The target was Imm1, a bacterial immunity protein, of which the sequence here may cover only one domain. Its site was a mostly helical surface, with nonpolar side chains bordered by charged ones and a few loop residues. The binder was a 65-residue minibinder.

Target sequence: MVTFQGLPNLVQSIEEFGRALDDFDKHEEFELWLNAEDGTALCMLRNAEAACLMYLSHEGDSGCMSIGNPQMQGTVQYQLSNGQVDEYPAAWCLRVEDCYKALAYFFVNDGLRPGWIEWQES

Starting binder: GGVEVFQDEDGEIYYEVTDDLEDLTEEDIRRFVDFLRWLQRFGGNLTREELRALKDGAVRRLLSR

A model of the two together, with the target as the first chain:
Amino acid sequence: MVTFQGLPNLVQSIEEFGRALDDFDKHEEFELWLNAEDGTALCMLRNAEAACLMYLSHEGDSGCMSIGNPQMQGTVQYQLSNGQVDEYPAAWCLRVEDCYKALAYFFVNDGLRPGWIEWQES
Amino acid sequence: GGVEVFQDEDGEIYYEVTDDLEDLTEEDIRRFVDFLRWLQRFGGNLTREELRALKDGAVRRLLSR
Repeated sequence: MVTFQGLPNLVQSIEEFGRALDDFDKHEEFELWLNAEDGTALCMLRNAEAACLMYLSHEGDSGCMSIGNPQMQGTVQYQLSNGQVDEYPAAWCLRVEDCYKALAYFFVNDGLRPGWIEWQES
Repeated sequence: GGVEVFQDEDGEIYYEVTDDLEDLTEEDIRRFVDFLRWLQRFGGNLTREELRALKDGAVRRLLSR
């Protein structure tokens, strides 16, 4: 059972998950948090074609970040839900579709971190 | 086990029932296949590892309803 941060209701079914993600996908910039009941969380940040993931194994965790292309230099700006703009390494970027697959994996497995993505502790 | 999910060369999702599926209905399988097709709209084909991982999680979720 997973919640989308910023939505009032629990997301329980795969149809509810799909609709919620479709609503976010209408925008090319967003911060999306999925929270599982065991305290794990998966965040996706998106700016157009750039995206990255952050995984928390428990509340208060410093987290781990996706590594998409470790040789990529530079940063990407992301607008957070509160309007704040953060910069993160371009090396963390994954394709948007790879981020959506990770969100789906987290959802159907109730908080597990996708093992095919490379992660770096923060 | 009981269901195997496949993606052919054209990206079409299909499934085979390999054992009796206690409590899992054909509608549940169809809902999961529709979910995979929905996901394909964002990025095309799914890898074999992604298909297996999503199937295993979805089956557990459907059986625990």

Nothing was measured in a lab: structures and outcomes alike were computed predictions.

In the starting model, the binder's first helix laid Phe35, Trp38, Leu39 and Phe42 against the target. A loop carrying Leu46 passed over target Lys101, and the second helix ran along target Ala104 and Tyr105. All mutations below were made in the binder.

## Variant 1: Asn45 to Leu

For Asn45 to Leu, the model expected binding to hold at about the starting level. This loop residue hydrogen-bonded to target Lys101 through its backbone, and leucine kept that bond, which probably explained the tolerance. Binder Glu49 also settled against target Trp116, without evident benefit. The starting design was retained.

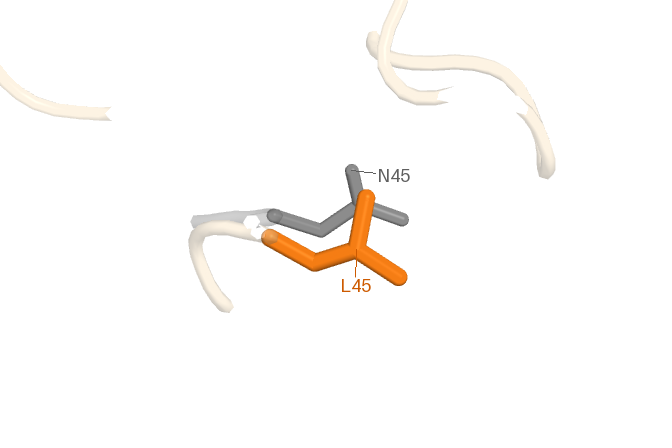
Asn45 to Leu, with the old side chain gray and the new one orange; target residues, blue in close-ups, are too distant to appear here. Dashes in these pictures mark polar contacts in a single prediction; the text follows the consensus of the predictions, so the two can differ.

## Variant 2: Gly43 to Tyr

With Gly43 mutated to Tyr, the binder was predicted to bind less strongly. The glycine, in the first helix, had only grazed target Glu97. The variant could not be placed reliably on the target, so crowding by the large ring was only an inference. The mutation was dropped.

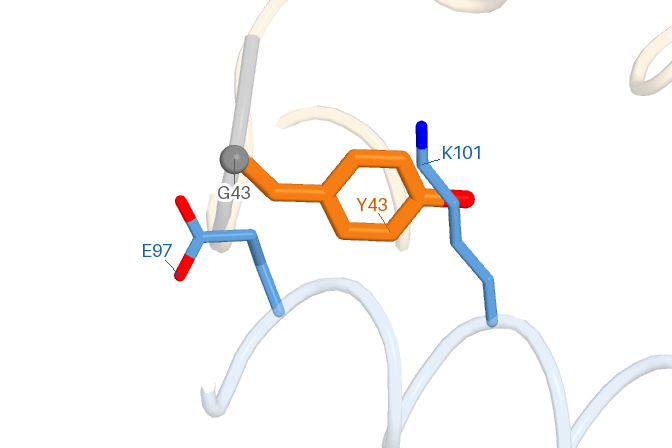
Gly43 to Tyr, with target Glu97 and Lys101.

## Variant 3: Glu49 to Gln

When the binder took on Glu49 to Gln, its predicted engagement was preserved. Both side chains merely brushed target Trp116 from the second helix, suggesting that the negative charge mattered little in this design. Glu49 stayed.

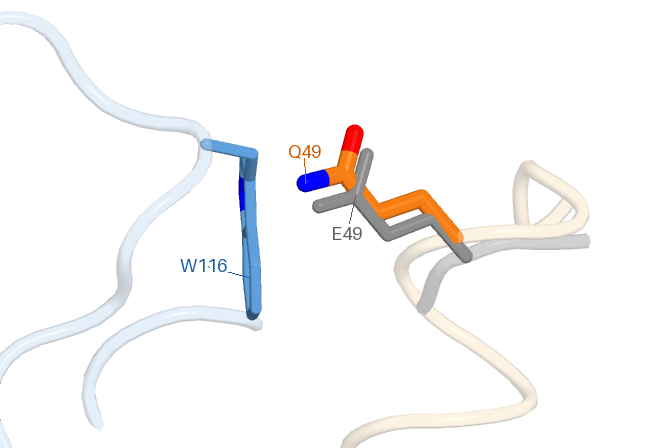
Glu49 to Gln, with target Trp116.

## Variant 4: Leu54 to Lys and Gly57 to Leu

Leu54 to Lys together with Gly57 to Leu was predicted to leave the binder far less able to bind. In the second helix, Leu54 had rested on target Ala104 and Tyr105, while Gly57 lay just within reach of target Val108 and Asn109.

No trustworthy pose emerged. Lysine may have put a charge on a nonpolar patch, and leucine may have needed more room than glycine left, but their effects could not be separated. Neither was kept.

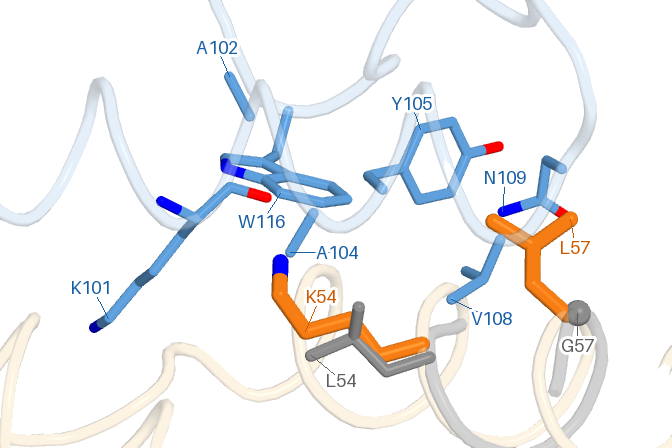
Leu54 to Lys and Gly57 to Leu laid onto the earlier design's pose, with target residues including Ala104, Tyr105, Val108 and Asn109.

## Variant 5: Leu46 to Arg

The computed verdict on Leu46 to Arg was poorer binding. The loop leucine had leaned on target Lys101, whose long hydrocarbon stem offers nonpolar surface beneath its charged tip. Arginine plausibly brought two positive charges too close, though the variant's placement was too uncertain to confirm this. The start remained the best design so far.

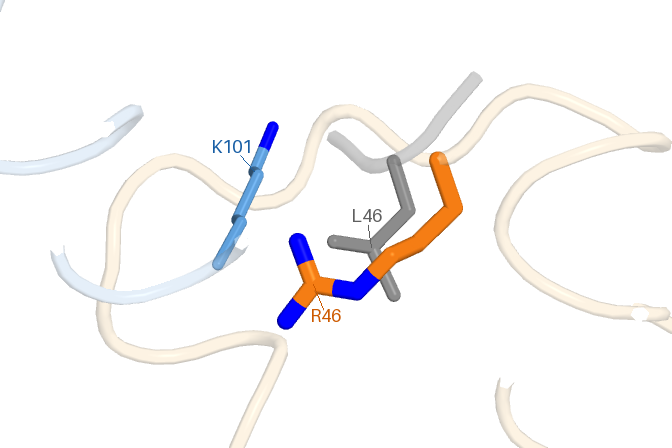
Leu46 to Arg, with target Lys101.

## Variant 6: Arg61 to Phe

Arg61 to Phe appeared to improve modelled binding greatly. From the second helix, arginine had hydrogen-bonded to the backbone of target Gln12 and Phe107, touched Phe107 and formed a salt bridge with target Asp110. Phenylalanine instead nestled among target Ser13, Ile14, Phe107 and Val108. Covering this largely nonpolar patch was probably worth more than polar bonds that had to compete with water.

Elsewhere, binder Glu49 and Ala53 gained contact with target Trp116, and binder Asn45 lost its backbone bond to target Lys101. This became the best design so far.

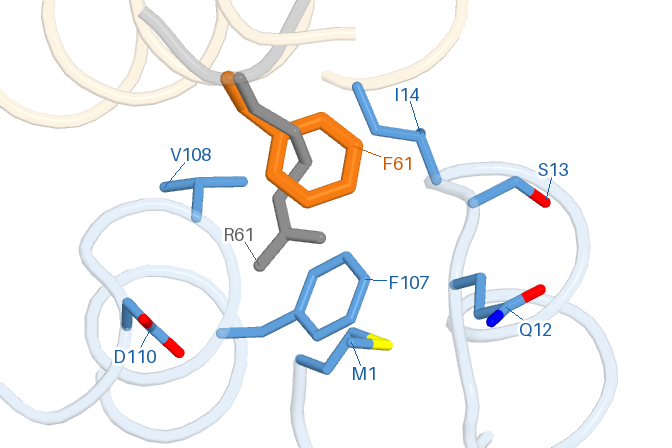
Arg61 to Phe, with target residues including Gln12, Ser13, Ile14, Phe107, Val108 and Asp110.

## Variant 7: Glu49 to Asp

For Glu49 to Asp, the model expected binding to fall. Glu49 now lay against target Trp116, whereas aspartate found no consistent contact. Aspartate keeps the charge but is one carbon shorter. Since the longer, neutral glutamine had been tolerated in the starting design, reach seemed more important than charge. Glu49 was retained.

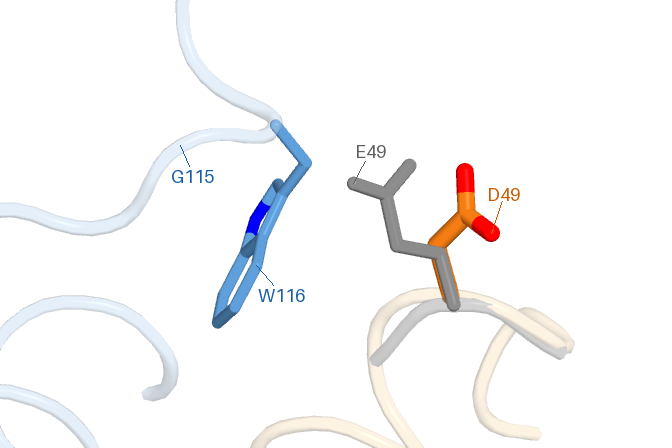
Glu49 to Asp, with target Gly115 and Trp116.

## Variant 8: Phe42 to Leu

With Phe42 mutated to Leu, the binder was predicted to bind less strongly. The ring had met target Asp25 and Tyr100 from the first helix; leucine kept both and added target Leu21. Binder Asn45 regained its backbone bond to target Lys101, while binder Arg41 lost a salt bridge to target Asp22. That loss, or the smaller side chain, may have outweighed the gains. The variant was set aside.

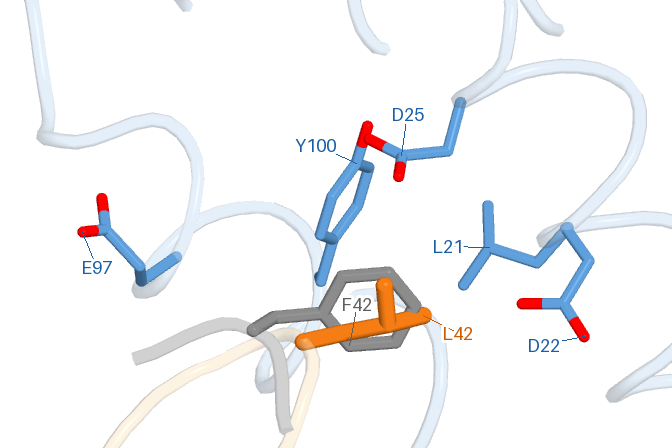
Phe42 to Leu, with target Leu21, Asp22, Asp25, Glu97 and Tyr100.

## Variant 9: Leu46 to Asn

When the binder took on Leu46 to Asn, its predicted engagement was severely impaired. Asparagine replaced leucine's packing against target Lys101 with a hydrogen bond, and the backbone bond from binder Asn45 returned. However, packing was also lost between binder Glu49 and target Trp116, and between binder Glu50 and target Lys101. The added hydrogen bonds apparently could not replace a snug cover over the lysine. The mutation was dropped.

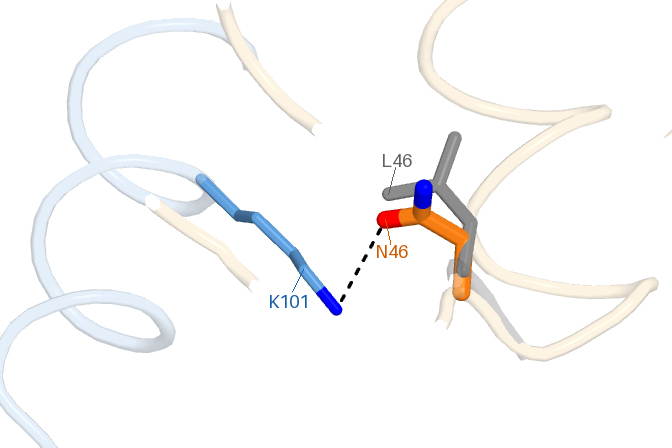
Leu46 to Asn, with target Lys101.

## Variant 10: Phe42 to Leu and Gly43 to Ala

Phe42 to Leu combined with Gly43 to Ala was predicted to leave the binder better able to bind. Leu42 again met target Leu21, Asp25 and Tyr100, and the new methyl group of Ala43 fitted against target Glu97 and Lys101. As in variant 8, binder Asn45 regained its bond and binder Arg41 lost its salt bridge. Binder Phe35 also lost contact with target Ala104.

Leu42 alone had fared worse, so the gain pointed to alanine, at least alongside that leucine. It probably filled a small gap, and it generally steadies a helix better than glycine. Both mutations were carried forward.

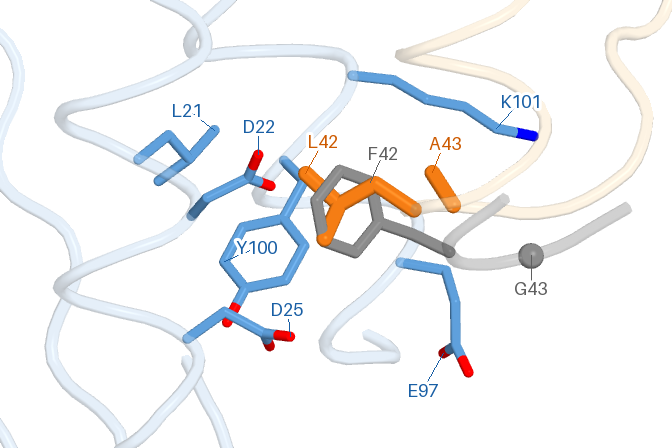
Phe42 to Leu and Gly43 to Ala, with target residues including Leu21, Asp25, Glu97, Tyr100 and Lys101.

## Variant 11: Ala43 to Tyr

The computed verdict on Ala43 to Tyr was much poorer binding. Alanine had sat against target Glu97 and Lys101, while tyrosine again yielded no dependable complex. Together, the variants at this position suggested room for a methyl group but not for a ring. Ala43 stayed.

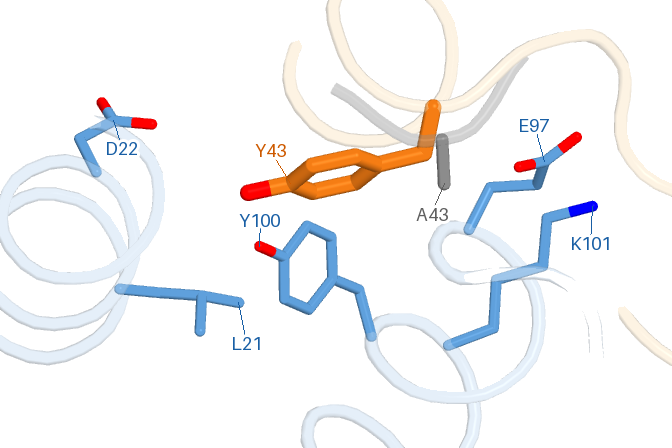
Ala43 to Tyr, with target Leu21, Asp22, Glu97, Tyr100 and Lys101.

## Variant 12: Phe32 to Ile

Phe32 to Ile appeared to improve predicted binding. Both nonpolar side chains only skimmed target Ile14 from the first helix, so the contacts did not explain the gain. Ile32 joined the best design so far.

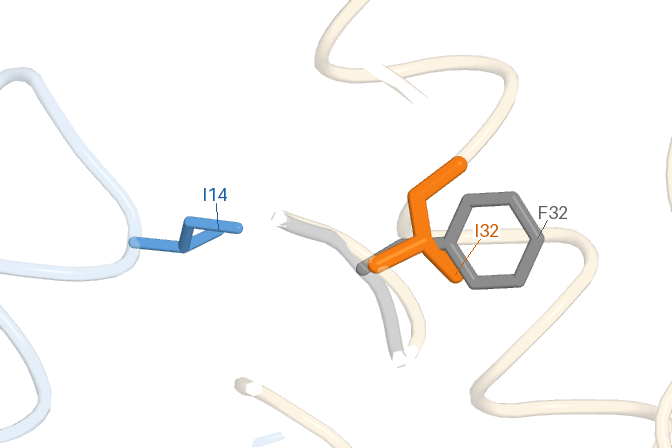
Phe32 to Ile, with target Ile14.

## Variant 13: Arg65 to Leu

For Arg65 to Leu, the model expected binding to hold. The binder's C-terminal arginine had made glancing contact with target Met1, Gln12 and Asp110, and leucine grazed only Gln12. The position was probably too peripheral for its charge to count. Arg65 was retained.

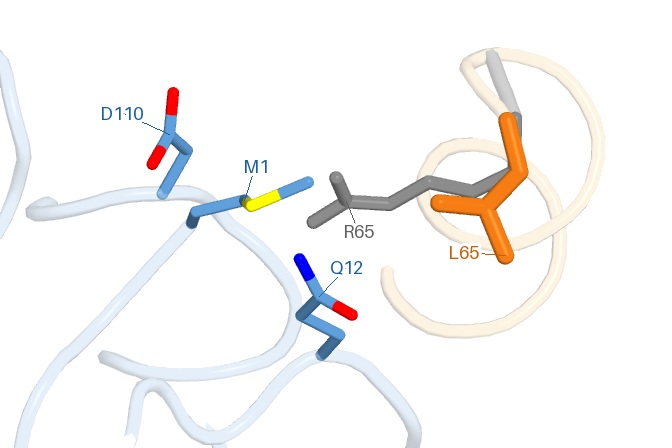
Arg65 to Leu, with target Met1, Gln12 and Asp110.

## Variant 14: Leu42 to Asn and Ala58 to Trp

With Leu42 mutated to Asn and Ala58 to Trp, the binder was predicted to bind far less strongly. Leu42 had covered target Leu21, Asp25 and Tyr100, and Ala58, in the second helix, had lightly touched target Val108. The variant's pose was unreliable. Asparagine may have removed useful nonpolar surface, or tryptophan may have been too bulky, but neither could be blamed individually. Both were dropped.

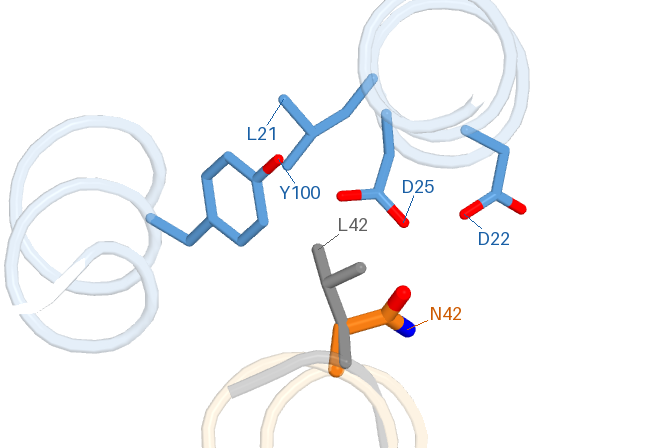
Leu42 to Asn, with target Leu21, Asp22, Asp25 and Tyr100.

## Variant 15: Ile32 to Met

When the binder took on Ile32 to Met, its predicted engagement was preserved. Methionine gave up the faint contact with target Ile14 and made no lasting replacement, suggesting that this contact was not the source of isoleucine's earlier advantage. Ile32 stayed.

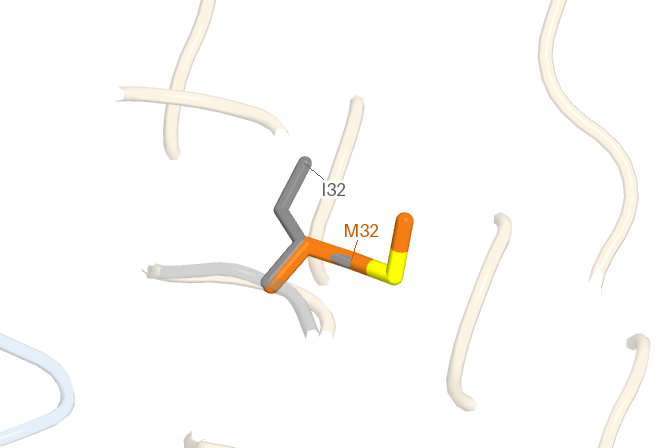
Ile32 to Met, with no target residue near enough to be drawn.

## Variant 16: Leu46 to Tyr

Leu46 to Tyr was predicted to leave the binder better able to bind. Both residues lay against target Lys101, so no new partner accounted for the gain. An aromatic face can cover a lysine's stem and attract its positive tip, an explanation consistent with the poorer showing of charged arginine and small, polar asparagine. Tyr46 was kept.

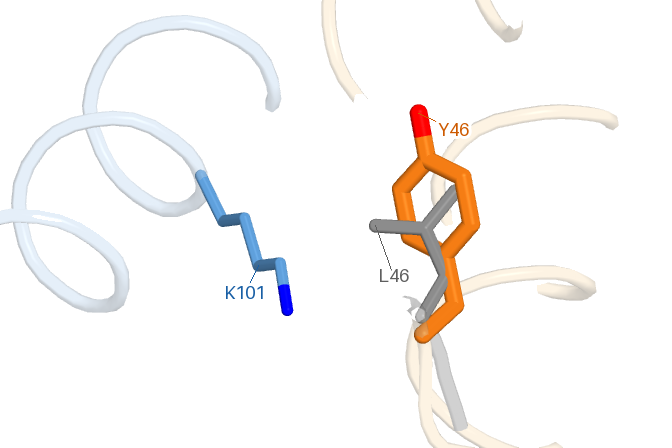
Leu46 to Tyr, with target Lys101.

## The best design and the target's preferences

Variant 16 was the best design overall. It carried Phe32 to Ile, Phe42 to Leu, Gly43 to Ala, Leu46 to Tyr and Arg61 to Phe. Its interface was modelled with confidence, and its predicted binding was far better than that of the start.

Final binder: GGVEVFQDEDGEIYYEVTDDLEDLTEEDIRRIVDFLRWLQRLAGNYTREELRALKDGAVRFLLSR

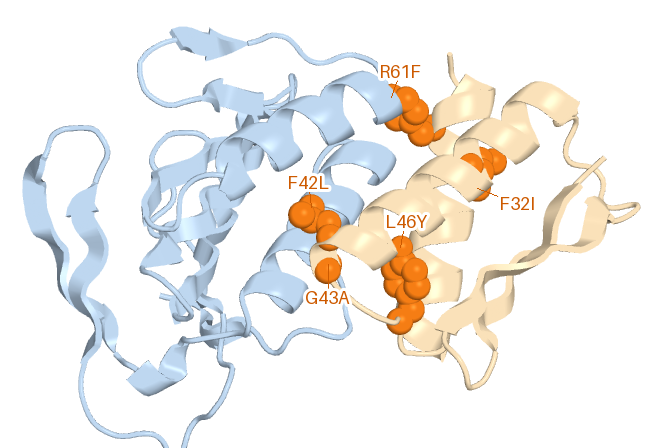
The whole final complex, with the target pale blue, the binder pale orange and side chains that differ from the start as orange spheres.

The predictions favored nonpolar coverage of the target's helices, most clearly by phenylalanine at binder position 61, against target Ile14, Phe107 and Val108. Binder Phe35, Trp38, Leu39, Ala53 and Leu54 supplied much of the remaining packing. Around them, binder Arg31 and Glu50 formed salt bridges to target Glu15 and Lys101, and binder Trp38 and Arg60 hydrogen-bonded to target Asp22 and Asn109, respectively. These supporting residues were never varied alone, so their roles rested on the modelled structure.

Near target Lys101, the predictions favored tyrosine at binder position 46, alanine at 43 and a nonpolar residue at 42, where leucine came out ahead only when paired with that alanine. Binder position 49 seemed to need enough length to reach target Trp116, and position 32 did best with isoleucine or methionine, for unclear reasons. The predictions argued against a bulky ring at 43, arginine or asparagine at 46, a shortened side chain at 49, and pairing a charged or polar replacement at 54 or 42 with added bulk at 57 or 58.